Minibinder variants against a Neisseria GNAT-family acetyltransferase

The binder covers a patch of β-strands and an adjoining short helical turn on its target, a GNAT-family acetyltransferase from Neisseria. This surface mixes exposed hydrophobic side chains with polar and charged ones. All structures here are predicted, and every binding outcome is inferred from them without any measurement.

Target sequence: MTNAVQHFPETRTFILSVGREQAGHLNYEISDGIWNITHTVVDPAFRGQGLAKVLVEAAIEEAKKHQVGLTASCDYAAAVLAKRKA

Starting binder, 91 residues: SKWLSFLIHVAKEFIDRIERAIRRLESIPGPSREAERIRRELREALREVRRARRELKRMRRAGEKLTLAEMQELQDLQAVSRRLIEEARAQ

A model of the two together, with the target as the first chain:
């Protein structure tokens, strides 16, 4: 089973796919050049497989690649970010 | 779905930005072939983003999902729109 995350910067969205199905998405906003994750959503049929963390980790890697700051107002994403700093 | 609602919102942001760019170009005194070209292309982009927004709303009502290919088309349209907005600012 293959999953992939694709980034759509003009829509400020990451989309997670499992096979040919869209399994979830992550949305962010940009304020003062800093990305803030506002939503991390996994479709009910795909929950329980750690896919929300895959989405957040993809956003982390993309932010690193662009050398931009990343914060989160979404509770799940904030917890993931906090653990990576600890 | 909240996902389609977010896309509809982002499309509205682009519509507003395109409309502002057109008004800015219309406020520049004197004839300019470059400004006329950019205005024309912005009006085309405006029509396309408005059409995309209407389609997103229809999909939301119908309970349809956006394919990755459709998402890529939206990304491309919005990238063209952003470039035109930047060109307008440079005038």
């Amino acid at each position: 089973m293959t999953n992939a995350v694709q980034h759509f910067p003009e829509t400020r969205t990451f989309i997670l796919s499992v096979g040919r199905e869209q399994a979830g998405h992550l949305n962010y906003e940009i304020s003062d050049g800093i990305w803030n994750i506002t939503h991390t959503v996994v479709d009910p049929a795909f929950r329980g497989q750690g896919l929300a963390k895959v989405l957040v980790e993809a956003a982390i890697e993309e932010a690193k690649k662009h050398q931009v700051g990343l914060t989160a107002s979404c509770d799940y994403a904030a917890a993931v970010l906090a653990k990576r700093k600890a | 779905s909240k996902w389609l609602s977010f896309l509809i919102h982002v499309a509205k942001e682009f519509i507003d930005r395109i409309e502002r760019a057109i008004r800015r170009l219309e406020s520049i005194p004197g004839p300019s072939r470059e400004a006329e070209r950019i205005r024309r292309e912005l009006r085309e982009a405006l029509r396309e983003v408005r059409r995309a927004r209407r389609e997103l709303k229809r999909m939301r009502r119908a309970g349809e999902k956006l394919t990755l290919a459709e998402m890529q088309e939206l990304q491309d349209l919005q990238a063209v729109s952003r470039r035109l907005i930047e060109e307008a600012r440079a005038q």

The binder meets the target mainly through helices 1 and 3. Each round changes the template, meaning the best design so far.

Round 1. Q72Y and R82M alter helix 3, where Gln72 grazes target Gln6 and Phe8, and Arg82 forms a salt bridge with target Glu10. In summary, the pair is a large predicted setback. No reliable bound arrangement emerges. Losing the salt bridge is a plausible cause, though the bulkier tyrosine may contribute.

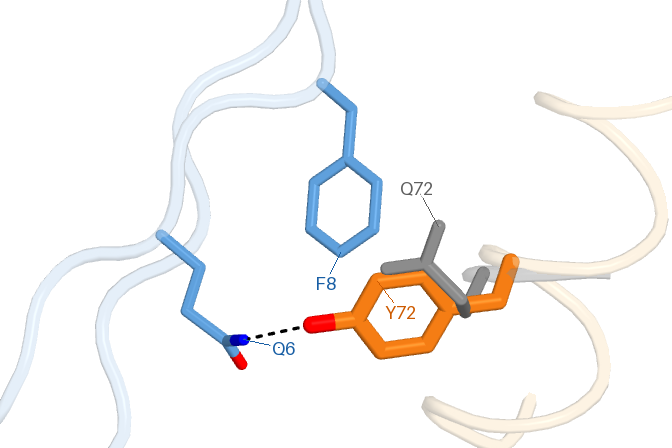
Q72Y beside target Gln6 and Phe8, with the old side chain gray, the new one orange and target residues blue. Only one of the repeated predictions is pictured each time, with dashes for its possible hydrogen bonds; some don't hold up in repeat predictions, and the text doesn't count them.

Round 2. K2E reverses the charge of a helix 1 residue with no lasting target contact. Compared with the template, this binder shows essentially no change in predicted affinity, and Lys2 stays. Glu2 only brushes target His39, probably too lightly to matter.

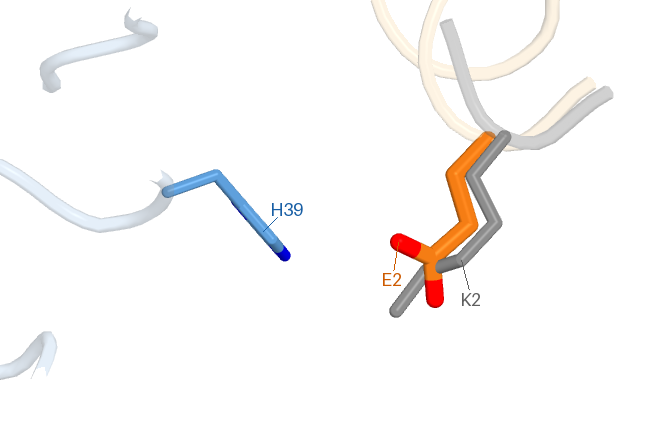
K2E near target His39.

Round 3. L7V shortens a helix 1 side chain resting on target Thr11, while E13K replaces a glutamate that pairs with target Arg12 but lies near target Glu29. Predicted affinity declines steeply from the template. The binder cannot be placed with confidence. Lysine may repel target Arg12, and β-branched valine suits a helix less well than leucine.

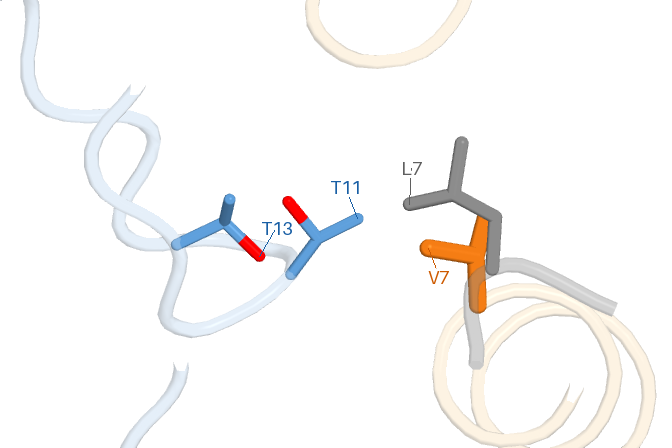
L7V with target Thr11 and Thr13.

Round 4. F6R and L7M replace helix 1 residues lying against target Asn27 and Thr11, respectively. The variant's modelled grip loosens. Arg6 hydrogen-bonds to target Thr13 and the backbone of target Thr11, Arg12 and Tyr28, and pairs with target Glu29, but it also approaches the positive charge of target Arg12. Met7 only skims target Thr11, and binder Trp3 and Met71 lose some packing. Repulsion and poorer packing may outweigh the new bonds.

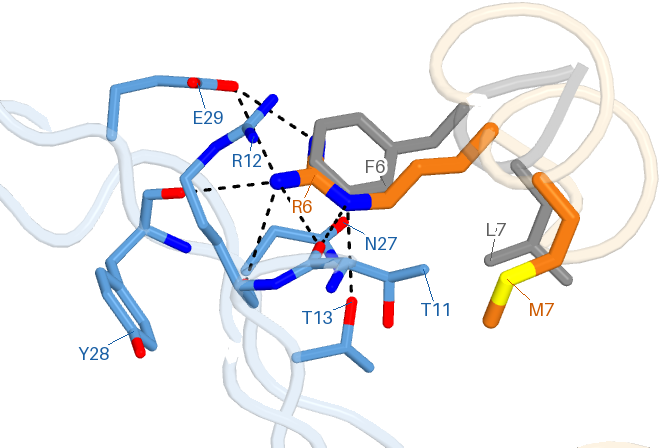
F6R and L7M among target Thr11, Arg12, Thr13, Asn27, Tyr28 and Glu29.

Round 5. W3A removes a helix 1 ring that covers target Thr13, Ile15 and His25. For binding, the computed result is a large loss relative to the template. No dependable complex is predicted, likely because alanine's methyl group is too small to cover this strand surface.

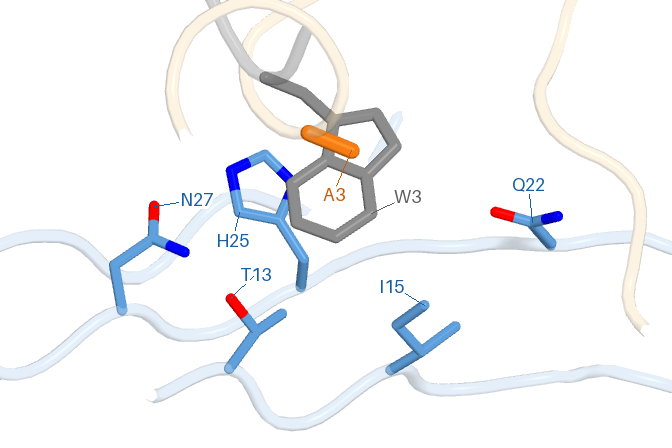
W3A laid onto the template's pose, near target Thr13, Ile15 and His25.

Round 6. M71L and R82Y change helix 3, where Met71 nestles among target Phe8, Thr11 and Ile15, and Arg82 pairs with target Glu10. The prediction amounts to a major setback. The binder's placement becomes uncertain. As in round 1, the salt-bridging arginine is gone, but branched leucine may also fit less well than flexible methionine.

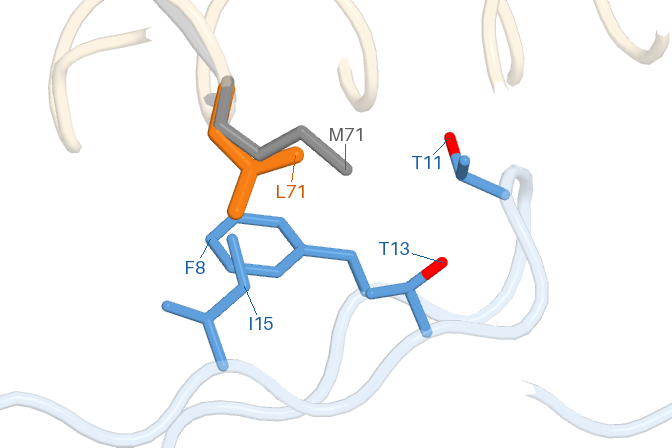
M71L laid onto the template's pose, with target Phe8, Thr11, Thr13 and Ile15.

Round 7. V10S replaces a helix 1 valine lightly touching target Glu10, Thr11 and Arg12, and A79R replaces a helix 3 alanine set against target Glu10. Relative to the template, the variant loses predicted affinity. It has no well-defined bound position. Although arginine could pair with target Glu10, it may be too bulky here, and serine may weaken helix 1.

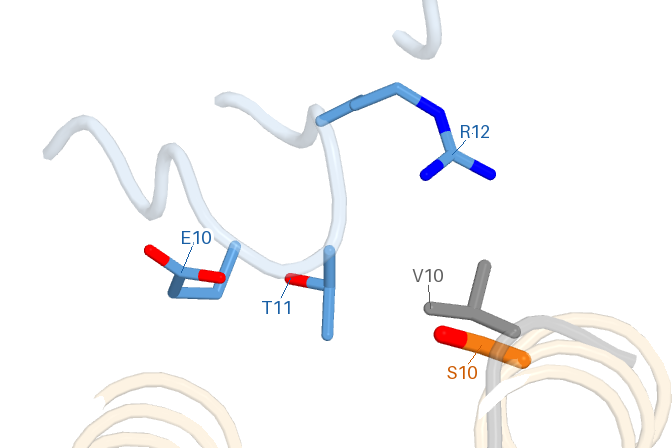
V10S beside target Glu10, Thr11 and Arg12.

Round 8. F6Y adds a hydroxyl to the ring resting on target Asn27, and L74V shortens a helix 3 residue just reaching target Thr11. Expected affinity falls far below the template's. With no trustworthy complex, contacts cannot explain why two conservative changes cost so much.

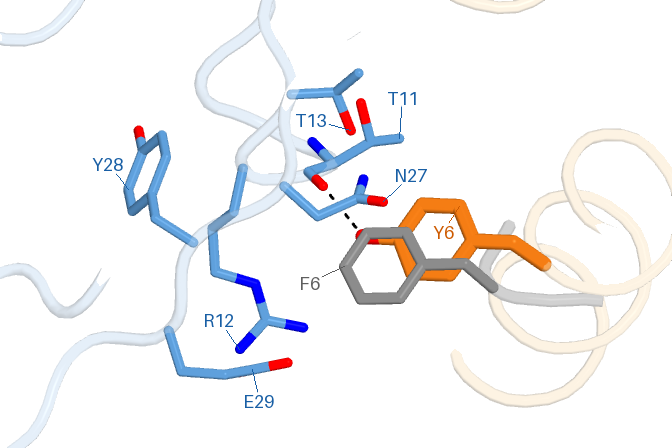
F6Y near target Thr11, Arg12, Asn27 and Glu29.

Round 9. L66H changes a loop residue whose backbone hydrogen-bonds to target Gln22, and L68H changes a helix 3 residue lying on target Phe8 and Ile15. The predicted grip loosens sharply. No convincing binding mode remains. Polar histidine at binder position 68 is plausibly a poor partner for that hydrophobic pair, though the loop change may share the blame.

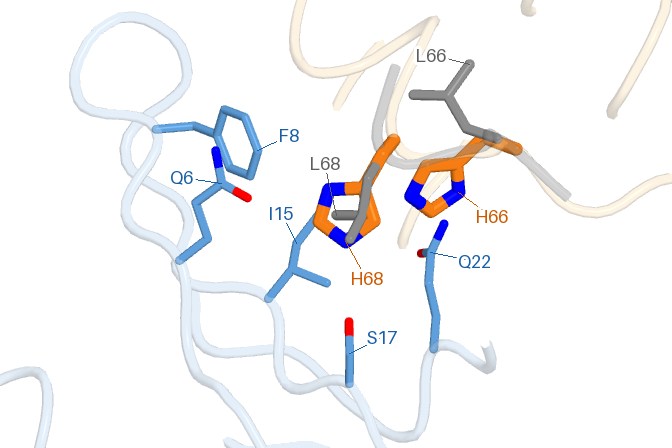
L66H and L68H laid onto the template's pose, near target Phe8, Ile15 and Gln22.

Round 10. M71Y enlarges the methionine beside target Phe8, Thr11 and Ile15. Q75R replaces a helix 3 glutamine that lies along target Phe8, Pro9 and Glu10 and hydrogen-bonds to that glutamate's backbone. Computed binding shows a heavy loss against the template. The modelled arrangement is unreliable, perhaps because the larger side chains cannot fit around target Phe8.

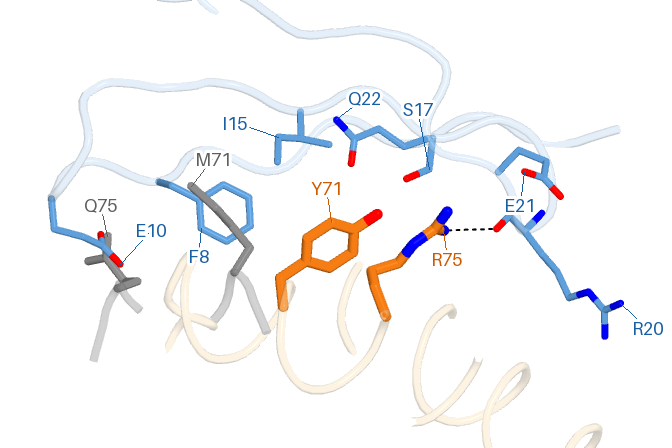
M71Y and Q75R with target residues including Phe8, Glu10 and Ile15.

Round 11. Q78L replaces a helix 3 glutamine leaning on target Glu10. The predicted verdict is a large improvement, and this variant becomes the template. Leu78 leans on the same residue, so the contacts alone do not explain the gain. Leucine may cover the glutamate's methylene groups without burying a polar amide, and it also favors a helix.

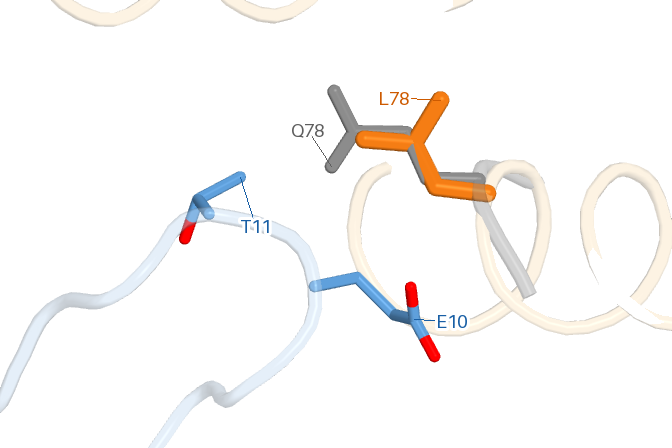
Q78L beside target Glu10 and Thr11.

Round 12. M71H and Q75W replace the methionine, now against target Phe8, Thr13 and Ile15, and the glutamine bonded to the backbone of target Glu10. Compared with the template, predicted affinity drops greatly. Both rings keep their predecessors' packing partners, and His71 hydrogen-bonds to target Thr11, but Trp75 lacks the backbone bond. Helix 1 gains contacts, while binder Leu66, Leu68 and Ala79 lose theirs with target Gln22, Phe8 and Glu10, respectively. The rings may be shifting helix 3.

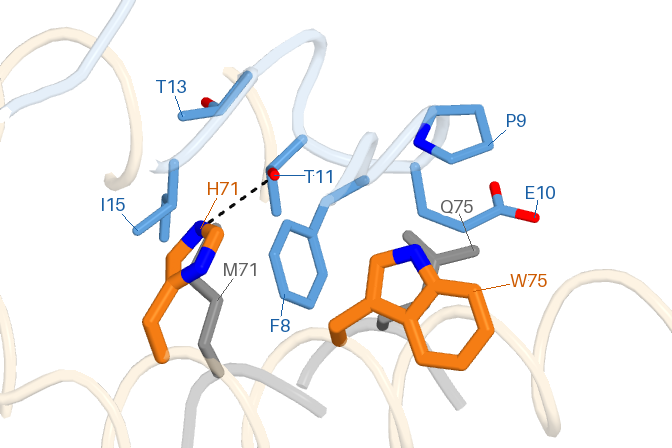
M71H and Q75W among target Phe8, Pro9, Glu10, Thr11, Thr13 and Ile15.

Round 13. K2I and H9R change two helix 1 residues that make no consistent target contact. Predicted affinity improves on the template, and both are carried forward. Ile2 rests on target His39, and Arg9 forms a salt bridge with target Glu29 despite nearby target Arg12. Either addition to the interface could account for the gain.

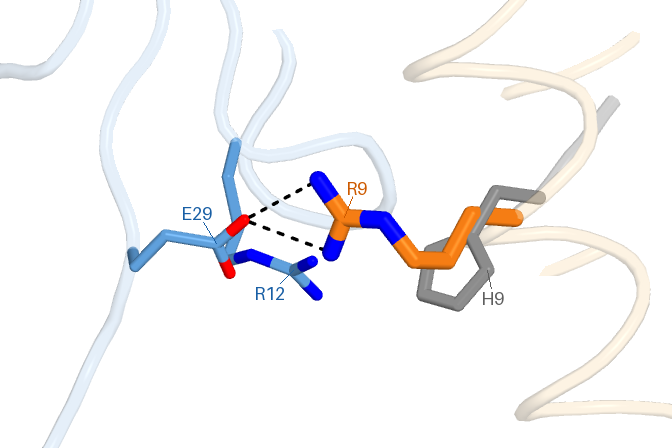
H9R with target Arg12 and Glu29.

Round 14. W3L shrinks the side chain covering target Thr13, Ile15 and His25, and F6H replaces the ring now against target Arg12 and Asn27. The modelled grip tightens markedly, and both changes enter the template. Leu3 keeps only target His25, which binder Ile2 now also touches. His6 stays on target Asn27 and hydrogen-bonds to the backbone of target Thr11 and Arg12. Histidine may supply such bonds without the repulsion suspected for Arg6, while leucine may retain packing that alanine cannot, but their contributions are not separated.

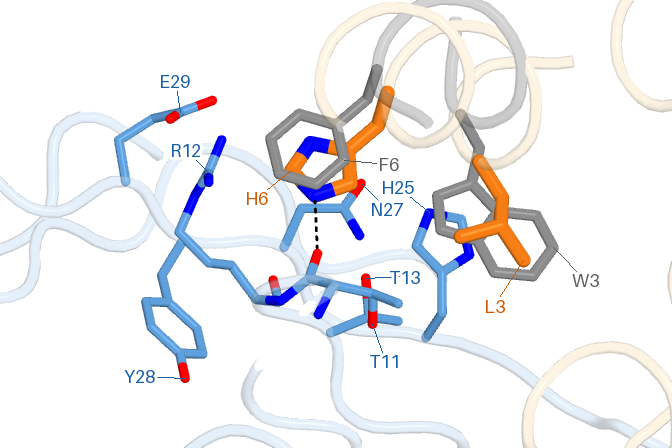
W3L and F6H near target Thr11, Arg12, His25 and Asn27.

Round 15. L68I reshapes the side chain on target Phe8 and Ile15, and Q75D replaces the glutamine along target Phe8, Pro9 and Glu10. Computed binding is about level with the template, which is retained. Ile68 additionally reaches target Gln6 and Gln22. Asp75 hydrogen-bonds to the backbone of target Glu10 and Thr11 and to that threonine's side chain. However, binder Met71 loses target Thr11 and Ile15, and binder His6 loses its bond to target Arg12, so gains and losses may cancel.

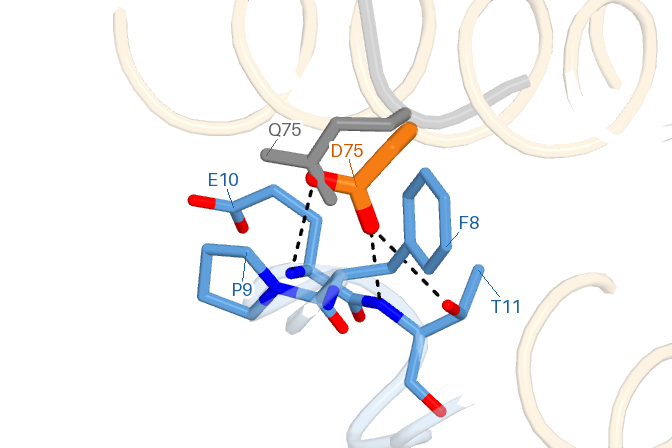
Q75D beside target Phe8, Pro9, Glu10 and Thr11.

Round 16. Q75D alone replaces the glutamine bonded to the backbone of target Glu10. Overall, the change is predicted to be neutral, and it is not kept. Asp75 bonds as in round 15, binder His6 and Met71 lose the same contacts, and binder Ile2 reaches target Val41. The matching outcomes suggest that L68I also has little effect.

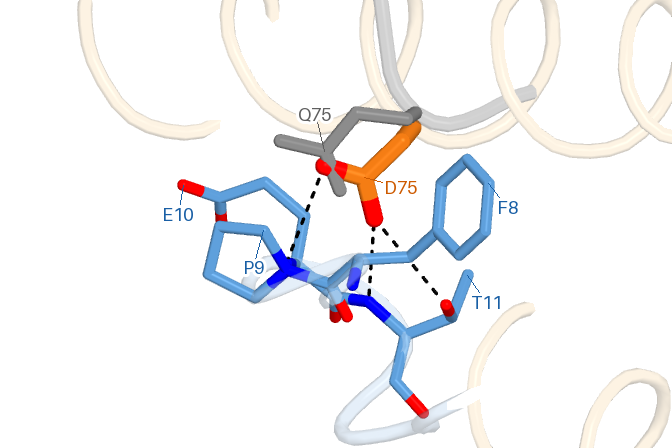
Q75D with target Phe8, Pro9, Glu10 and Thr11.

The best design is the round 14 variant, carrying K2I, W3L, F6H, H9R and Q78L. It is predicted to bind far better than the start, with a confidently modelled interface.

Final sequence: SILLSHLIRVAKEFIDRIERAIRRLESIPGPSREAERIRRELREALREVRRARRELKRMRRAGEKLTLAEMQELQDLLAVSRRLIEEARAQ

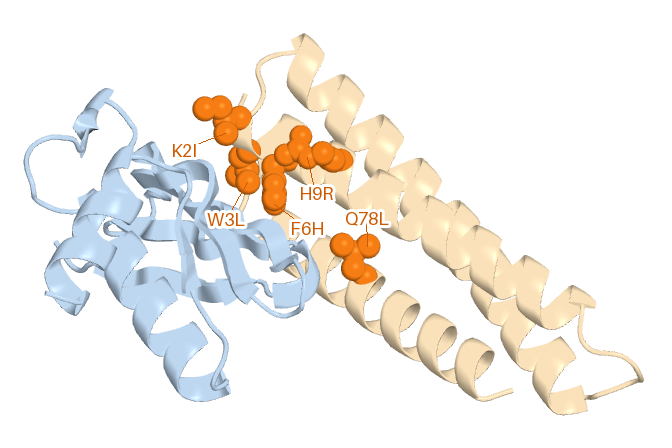
The final complex, with the target pale blue, the binder pale orange and side chains differing from the start as orange spheres.

On binder helix 3, the predictions favor aliphatic Leu68 or Ile68 and flexible Met71 against target Phe8 and Ile15. Binder position 75 suits a modest polar side chain, glutamine or aspartate, that bonds to the backbone of target Glu10. Around that glutamate, they favor binder Leu78 for packing, the clearest single gain, and binder Arg82 for a salt bridge.

On helix 1, they favor hydrophobic Ile2 and Leu3 by target His39 and His25, His6 bonding to the target backbone, and Leu7 and Val10 against target Thr11. Binder Arg9 and Glu13 complement the charges of target Glu29 and Arg12.

The predictions disfavor alanine at binder position 3. On the less direct evidence of paired changes, they also argue against arginine or tyrosine at 6, lysine at 13, histidine at 68, rings at 71, bulky residues at 75 or 79, and giving up Arg82.